The binder covers a patch of its target made of one strand edge, the loops on either side of it, and two helices. The target is a type III secretion system chaperone from Pseudomonadota, a kind of protein that holds secreted proteins ready for export. The patch mixes greasy side chains with charged ones of both signs, so a binder needs both oily and polar partners for it. The structures and the binding outcomes below are all computed predictions; none of them is a measurement.

Target sequence: MNNIPEQVQALVRALGQRMGLRQFQLDAEGSCALELDRRIVVNLQYRETENELWLYSDLGPVPQRSLAFYEKLLRANLFWQQTSGATLSLSGDQLPRAVLARPLPWTLLEDTSFGAAVEAFVHTTEEWQKQLEQAALTNADVGTAAEGSAFTAGSLELLLQARA

Starting binder, 80 residues: SNLKGKGSVAAVQKPNGTTVIYFGDPDDDYEYDGYEYDYEYDEDNDVVYIYYYDEDGERQLVAILKLEPFLRERFLRLIQ

Computed backbone of the complex, before any changes:
Amino acid sequence: MNNIPEQVQALVRALGQRMGLRQFQLDAEGSCALELDRRIVVNLQYRETENELWLYSDLGPVPQRSLAFYEKLLRANLFWQQTSGATLSLSGDQLPRAVLARPLPWTLLEDTSFGAAVEAFVHTTEEWQKQLEQAALTNADVGTAAEGSAFTAGSLELLLQARA
Amino acid sequence: SNLKGKGSVAAVQKPNGTTVIYFGDPDDDYEYDGYEYDYEYDEDNDVVYIYYYDEDGERQLVAILKLEPFLRERFLRLIQ
């Protein structure tokens, strides 16, 4: 049982209500997800230990040993200029995947600013998925390493557990 | 004015707690549970009504999406 602050749940529920989705809320583990167009999955996780609301998304496989692409990720993180406040990271897996993540300061957010943060995160997720797909087309090694592109909420949950 | 949809629009909640919203290609049909989905856009209220066809071929209302900014952009891409 995760002790979810009422204000955090209210932000999430208000986002759902603005979309006409009355059942959109964090579950008992502090988690929910929004999947757009069968490709963008934005996960919301309240983190009791950090007292933060995390947004995160699996962007897909990264070309192995591509120094140029790794530099692109690092340059994008510089002052969050190309990530709209989020951070691009690599998973700890032997076959790395890119992950976009942003901790939200929910005590400073209202319904409008929370919605804007989610919107910016969705746009950034979409842009970087396109970058990774283009990199995969120019580098066949990514396709063989990925074994498929599906990255479920359960896979990201395992990743989060490894960090704890 | 209402626009009748071309392509698939869906909004469903999966058992694993994921809420799925789909604004599909006009040439694609989105199916979650074996049903074909359809939609109507109410431009005056900025709302999308989502339907499926039941076993008798009758349209049944599934969901009403209010087009918040990021949903609106995605929907407008579909109908252009």
């Amino acid at each position: 049982m995760n002790n979810i602050p009422e204000q955090v749940q209210a932000l999430v529920r208000a986002l759902g209500q603005r979309m006409g989705l009355r059942q959109f809320q964090l579950d008992a583990e502090g988690s929910c997800a929004l999947e757009l167009d069968r490709r963008i999955v934005v996960n919301l996780q309240y983190r009791e230990t950090e007292n933060e609301l995390w947004l995160y998304s699996d962007l897909g496989p990264v070309p192995q040993r591509s120094l140029a692409f790794y530099e692109k990720l690092l340059r994008a993180n510089l002052f969050w200029q190309q990530t709209s406040g989020a951070t691009l990271s690599l998973s700890g897996d032997q076959l790395p995947r890119a992950v976009l993540a942003r901790p939200l300061p929910w005590t400073l957010l209202e319904d409008t600013s929370f919605g804007a943060a989610v919107e910016a995160f969705v746009h950034t997720t979409e842009e970087w998925q396109k970058q990774l797909e283009q990199a995969a087309l120019t580098n066949a090694d990514v396709g063989t390493a990925a074994e498929g592109s599906a990255f479920t909420a359960g896979s990201l949950e395992l990743l989060l557990q490894a960090r704890a | 004015s209402n626009l009748k949809g071309k392509g698939s629009v869906a909004a469903v909640q999966k058992p694993n707690g994921t809420t799925v919203i789909y604004f599909g290609d006009p040439d694609d049909d989105y199916e979650y549970d074996g049903y074909e989905y359809d939609y109507e856009y109410d431009e005056d209220n900025d709302v999308v009504y989502i339907y499926y066809y039941d076993e008798d071929g009758e349209r049944q209302l599934v969901a009403i999406l209010k087009l918040e900014p990021f949903l609106r952009e995605r929907f407008l891409r579909l109908i252009q």

In the starting model, the binder's third strand (T18 to F23) runs beside the target strand containing A33, L34, E35 and L36, and the two are joined by backbone hydrogen bonds. The binder's sixth strand places L65 on target L21 and K66 on target R18 and M19. Its C-terminal helix sets F70 among M19, L34, L36, V118 and E119, while R74 and R77 form salt bridges with target acids. This design is the first "current lead". Each variant is compared with the lead of the moment and replaces it only if predicted to be better.

**Variant 1: Q13N/T19G**

Both swaps lie on neighboring binder strands. Q13, on strand 2, only grazes target Q23. T19, on strand 3, packs against F24 and L34 and shares backbone hydrogen bonds with A33 and E35. With Q13N/T19G installed, the binder is predicted to prove inferior, and the lead stays. The model settles on no reliable placement for either new residue. Glycine has no side chain to cover F24 and L34, which may contribute, but the pair cannot be separated.

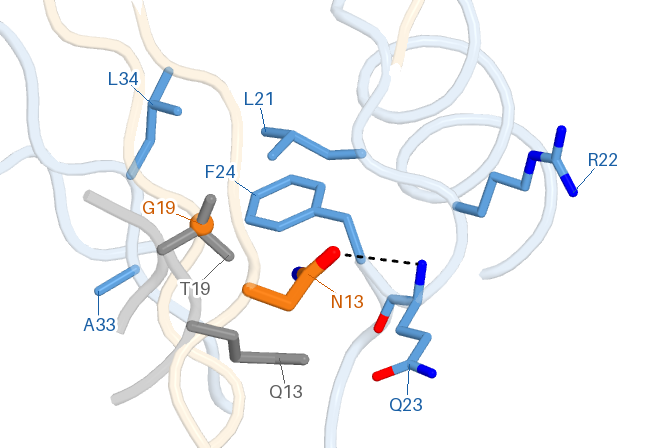
Close-up of Q13N and T19G, with the old side chains gray, the new ones orange and target residues L21, R22, Q23, F24, A33 and L34 blue. Dashes in these pictures mark polar contacts in a single prediction; some don't hold up in repeat predictions, and the text doesn't count them.

**Variant 2: D28E**

D28 sits in a binder loop and has no lasting contact with the target. The swap keeps the negative charge and lengthens the side chain. Modeling suggests that, upon D28E, the binder retains its affinity for the target, so the lead is unchanged. E28 finds no steady partner either. Elsewhere, F70 loses its contact with target V118, with no visible effect on the prediction.

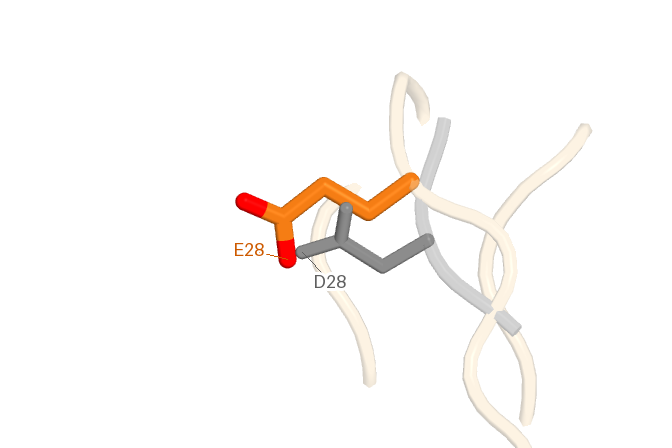
Close-up of D28E, where no target residue is close enough to be drawn.

**Variant 3: L65V**

L65, on strand 6 of the binder, packs against target L21. Valine is also greasy, but smaller. For the L65V variant, binding to the target probably deteriorates, and by a large margin; L65 remains in the lead. V65 has no dependable modelled position, so its contacts cannot be read. The likely reason is size: the shorter side chain may fill less of the space beside L21.

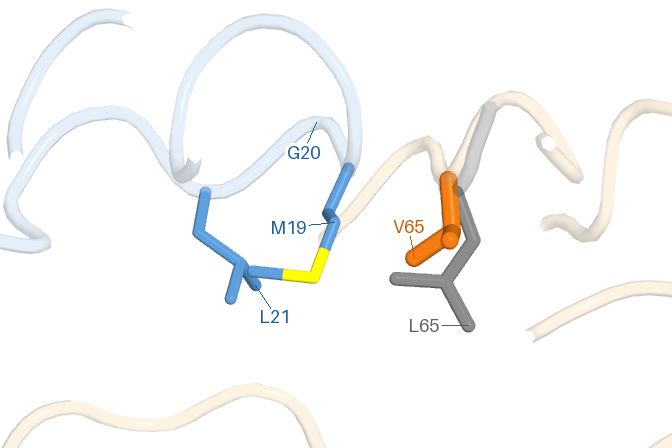
Close-up of L65V, with target residues M19, G20 and L21.

**Variant 4: E68L**

E68 lies in the loop just before the binder's C-terminal helix, where it packs on target R18 and forms a salt bridge with it. The swap trades that charge for a greasy side chain. E68L is likely, relative to the current lead, beneficial for binding the target, and it is carried forward. L68 still packs on R18 and adds M19, while F70 loses V118. Leucine probably suits M19 better than a charged glutamate does, enough to outweigh the lost salt bridge.

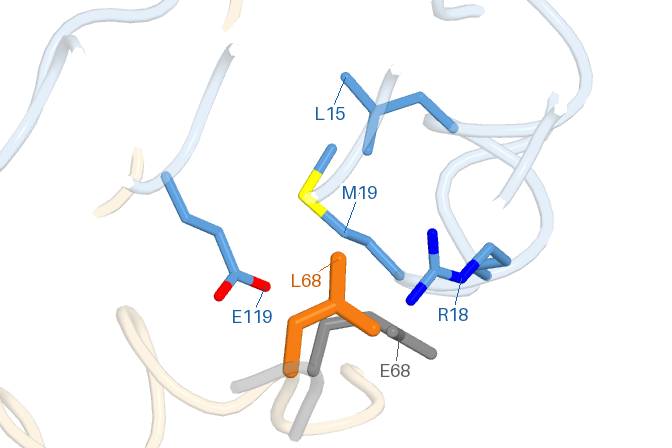
Close-up of E68L, with target residues L15, R18, M19 and E119.

**Variant 5: D46N**

D46 is on strand 5 of the binder, with no steady contact to the target. The swap removes its negative charge and changes little in size. D46N, compared with the current lead, is predicted to preserve affinity for the target, and it is not adopted. N46 makes no steady contact either, which fits a position away from the interface.

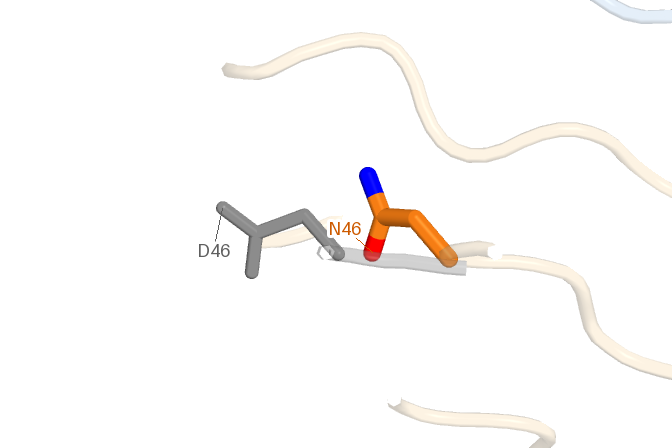
Close-up of D46N, where no target residue is close enough to be drawn.

**Variant 6: G17L/F23Y**

These swaps fall near the two ends of binder strand 3. G17 shares backbone hydrogen bonds with target A33, and the backbone of F23 bonds to D37. One swap adds a bulky side chain where there was none; the other adds a hydroxyl to an aromatic ring. The G17L/F23Y variant's engagement with the target likely fades sharply, and the lead stands. Neither new residue is placed with confidence. Leucine's added bulk may disturb the strand pairing, but the model does not show which swap does the harm.

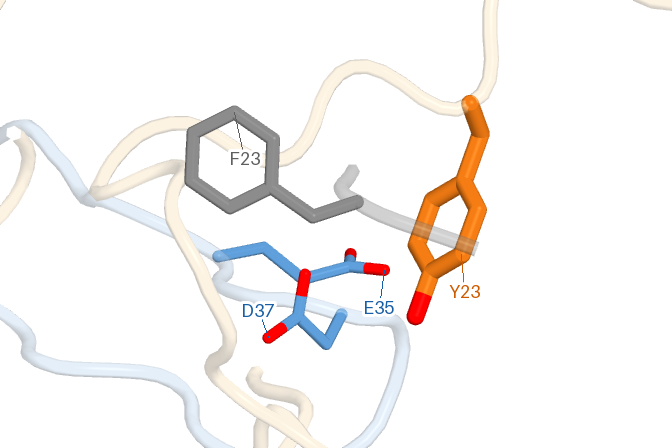
Close-up of F23Y, with the variant laid onto the earlier design's pose and target residues E35 and D37 shown.

**Variant 7: K66N/F70Y**

K66, on strand 6, packs on target R18 and M19 and pairs with M19 through the backbone. F70, on the helix, now packs against L34, L36, E119 and V122. The swaps shorten the first side chain and add a polar hydroxyl to the second. With K66N/F70Y installed, the binder is expected to prove far inferior, so neither is kept. Both new residues lack a trustworthy position. A hydroxyl among greasy neighbors and a shorter reach over R18 and M19 are both plausible causes, and the pair does not tell them apart.

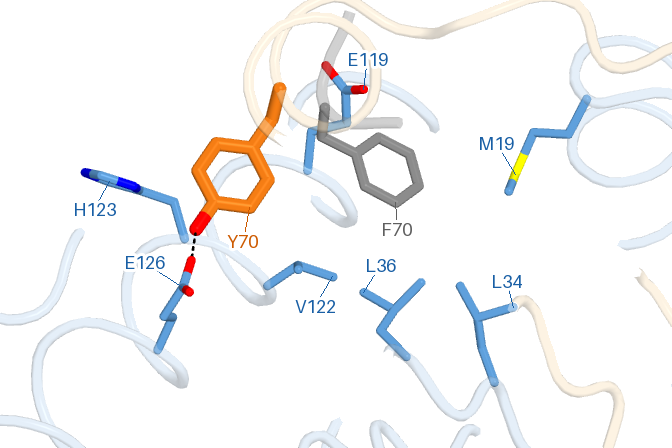
Close-up of F70Y, with target residues M19, L34, L36, E119, V122, H123 and E126.

**Variant 8: D28E/V62Q**

D28E returns, now on the lead that carries L68, together with V62Q on strand 6. Neither D28 nor V62 has a steady contact with the target. Modeling suggests that, upon D28E/V62Q, the binder gains affinity for the target, and both swaps join the lead. E28 now comes just within reach of target R38, its opposite in charge, while Q62 touches nothing steadily. So faint a contact hardly explains the gain, and the credit cannot be divided between the swaps.

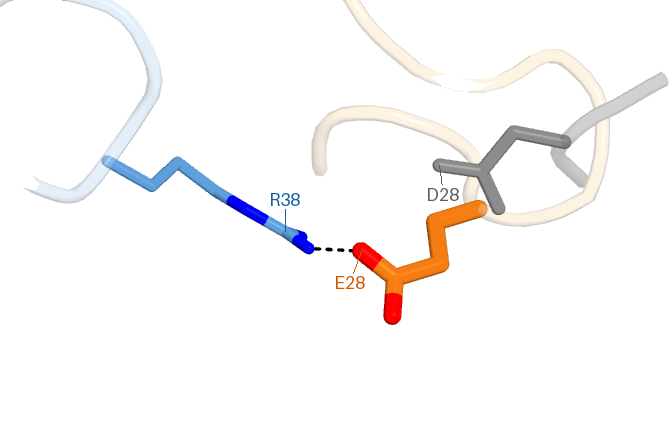
Close-up of D28E, with target residue R38.

**Variant 9: F23Y/Y30D**

F23 again offers its backbone to target D37, and Y30, in a binder loop, packs on R38. The second swap replaces an aromatic ring with a small acid. For the F23Y/Y30D variant, binding to the target probably deteriorates badly, and the lead is unchanged. Yet Y23 keeps the backbone bond to D37, and D30 forms a salt bridge with R38. R74 also gains packing on L36, while R77 comes near the like-charged K130. Losing the aromatic packing on R38 may matter, but the contacts do not account for so large a drop.

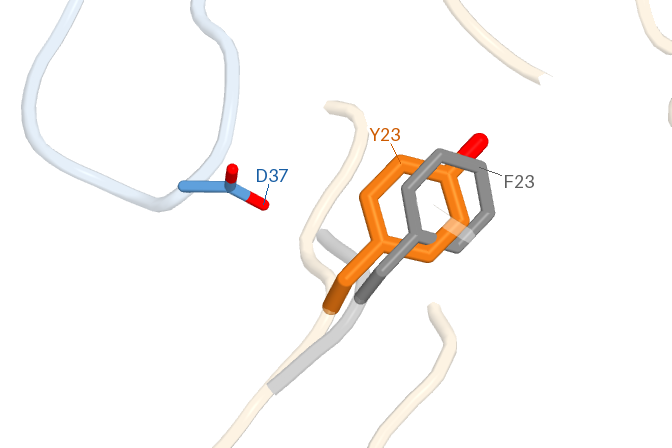
Close-up of F23Y, with target residue D37.

**Variant 10: E73R**

E73, on the binder's helix, forms a hydrogen bond with target H123. The swap reverses its charge and lengthens it. E73R is likely, relative to the current lead, detrimental to binding the target, so E73 stays. R73 makes only a glancing contact with H123. R74 gains packing on L36, but I21 loses L21 and K66 loses G20. The missing hydrogen bond to H123 is the simplest likely reason.

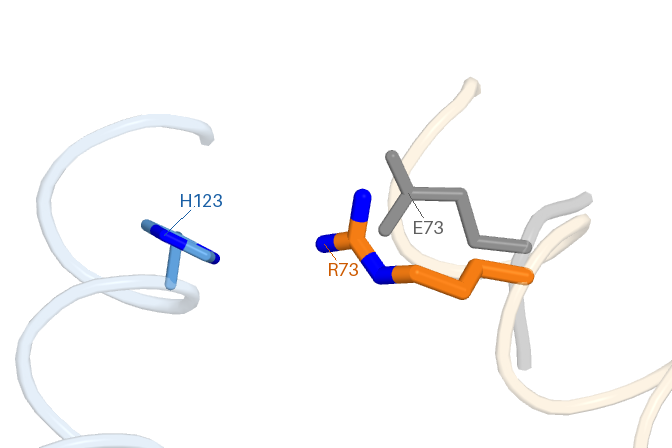
Close-up of E73R, with target residue H123.

**Variant 11: Q13Y**

In the lead, the side chain of Q13 packs on target Q23 and hydrogen-bonds to its backbone. The swap brings in a large aromatic ring. Q13Y, compared with the current lead, is predicted to reduce affinity for the target, and it is set aside. Y13 packs on L21 and Q23 and bonds to the backbone of R22, and R74 adds packing on L36. On paper these contacts look at least as rich as before, so they do not explain the loss.

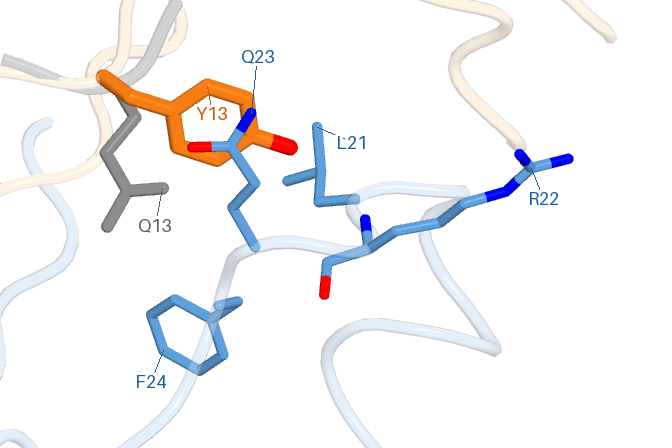
Close-up of Q13Y, with target residues L21, R22, Q23 and F24.

**Variant 12: V12F/A63Q**

V12, on strand 2, and A63, on strand 6, both lack steady contacts with the target. One swap enlarges a greasy side chain; the other replaces a tiny one with a longer polar one. The V12F/A63Q variant's engagement with the target likely intensifies, and both swaps are carried forward. Q63 packs on L21 and its side chain hydrogen-bonds to the backbone of G20, whereas F12 still touches nothing steadily. G17 loses its backbone bonds with A33. The new contacts at Q63 are a likely source of the gain, though F12 could contribute.

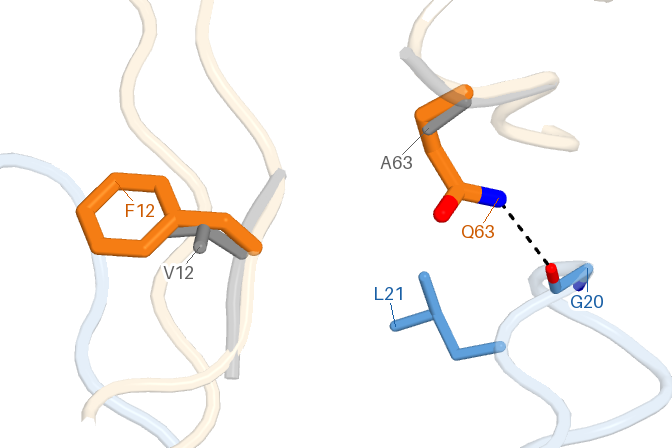
Close-up of V12F and A63Q, with target residues G20 and L21.

**Variant 13: D33N**

D33 is in a binder loop and has no steady contact with the target. The swap removes its charge. With D33N installed, the binder is predicted to prove equivalent, and the lead keeps D33. N33 is equally without a partner. F70 no longer packs on L34, yet the predicted binding does not shift.

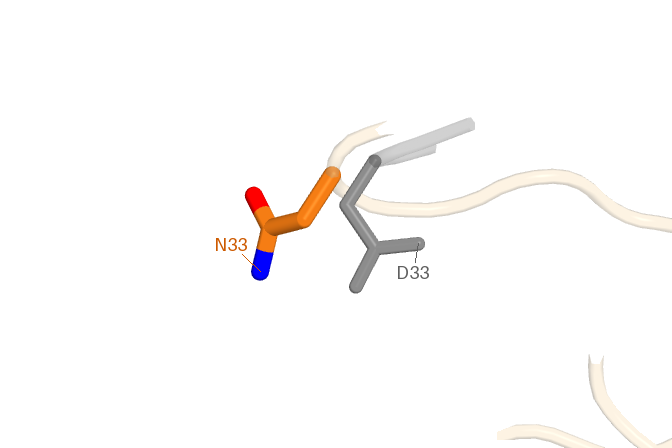
Close-up of D33N, where no target residue is close enough to be drawn.

**Variant 14: Q60R/K66R**

Q60, on strand 6, has no steady contact. K66, on the same strand, packs on target R18, M19 and G20 and pairs with M19 through the backbone. Modeling suggests that, upon Q60R/K66R, the binder retains its affinity for the target, so the lead remains as it was. R66 keeps R18, M19 and the backbone pairing but gives up G20; R60 touches nothing steadily. Q13 gains a hydrogen bond to the backbone of Q23. Arginine, also long and positive, is probably a fair substitute for lysine here.

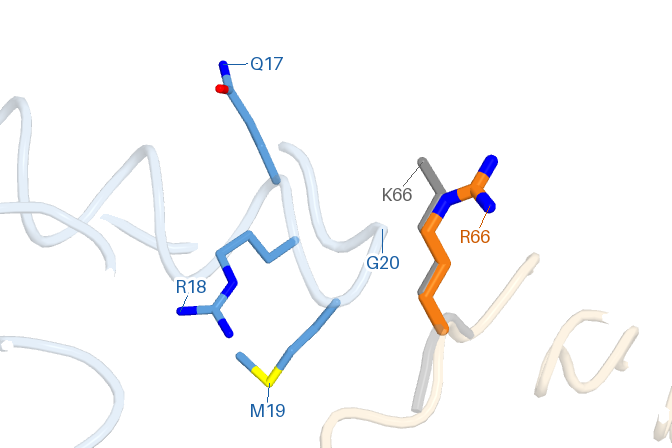
Close-up of K66R, with target residues Q17, R18, M19 and G20.

**Variant 15: F23K**

F23, at the end of strand 3, bonds to target D37 through its backbone. This swap, made alone, replaces the aromatic ring with a long, positively charged chain. For the F23K variant, binding to the target probably deteriorates greatly, and F23 stays. K23 has no reliable placement, even though D37 carries the opposite charge. The loss of the greasy ring is a likely cause, but the contacts listed for F23 involve only its backbone and cannot confirm it.

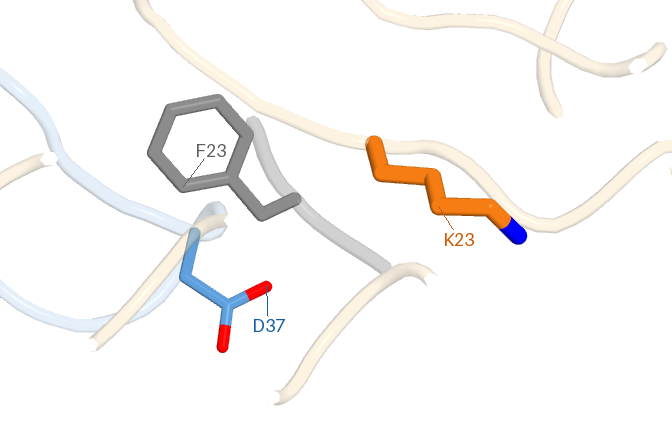
Close-up of F23K, with target residue D37.

**Variant 16: K6E**

K6, on binder strand 1, has no steady contact with the target. The swap reverses its charge. K6E is likely, relative to the current lead, neutral for binding the target, and it is not adopted. E6 finds no steady partner either, so even a full change of sign seems to matter little this far from the interface.

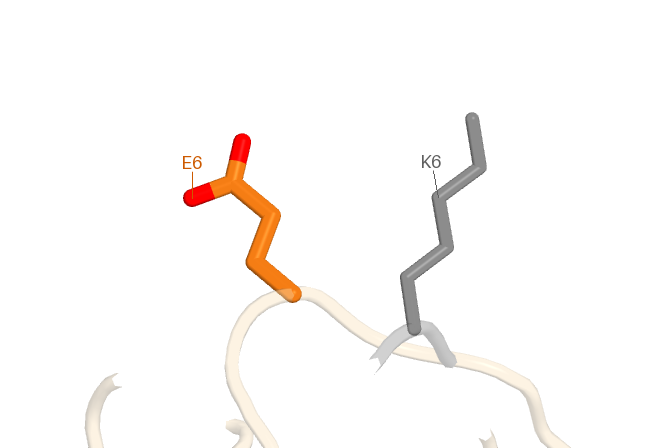
Close-up of K6E, with the old binder laid onto the new pose and no target residue close enough to be drawn.

**Variant 17: V20Y/R74D**

V20, on strand 3, packs on target E35. R74, on the helix, forms salt bridges with D37 and E126. The swaps enlarge the first side chain and reverse the charge of the second. V20Y/R74D, compared with the current lead, is predicted to reduce affinity for the target severely, so the lead is kept. Y20 still packs on E35, but D74 now faces D37 and E126 with the same charge as theirs. Q13 gains contacts with Q23, while K66 loses G20. Repulsion at D74 is the likeliest reason, although V20Y was not tested separately.

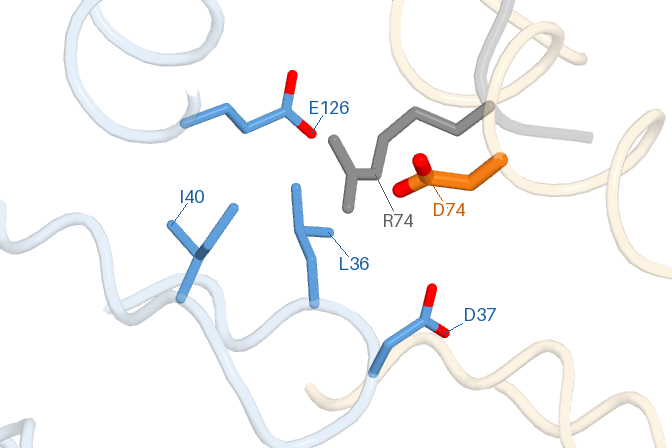
Close-up of R74D, with target residues L36, D37, I40 and E126.

**What this target wants from a binder**

The overall best design is the lead left standing after V12F/A63Q. It differs from the start by V12F, D28E, V62Q, A63Q and E68L, and is predicted to bind far better than the starting design.

Final binder: SNLKGKGSVAAFQKPNGTTVIYFGDPDEDYEYDGYEYDYEYDEDNDVVYIYYYDEDGERQLQQILKLLPFLRERFLRLIQ

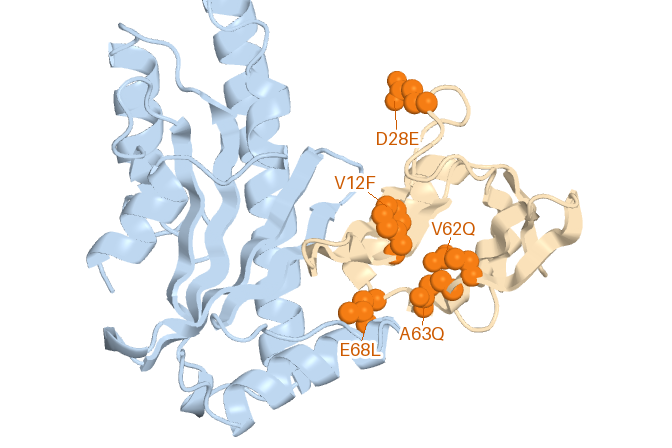
The whole final complex, with the target pale blue, the binder pale orange and the side chains that differ from the start as orange spheres.

The predictions favor a binder that keeps its third strand paired with target A33, E35 and D37. Within it, position 23 favors phenylalanine: lysine alone is heavily penalized, and tyrosine appears only in two poor pairs. T19 and G17 are also best left alone, though each was changed only alongside another residue.

Around L21 and M19, the predictions favor greasy side chains of the right size: leucine at 65, where valine falls well short, and leucine at 68, which outdoes glutamate. Position 70 probably wants phenylalanine, though tyrosine was tried only beside K66N. Position 66 seems to want a long, positive side chain, since arginine does about as well as lysine. Glutamine looks useful at 63, where it can reach the backbone of G20, and preferable to tyrosine at 13.

On the helix, the predictions favor glutamate at 73, facing H123, and a positive charge at 74, facing D37 and E126. An acid at 74 is best avoided. R77 and K14 also form salt bridges with target acids, but neither was varied.

Away from the interface, changes at 6, 33 and 46 make little predicted difference. V12F and V62Q are less settled: both arrived in improved pairs, yet neither touches the target steadily, so their share of the gain is unknown.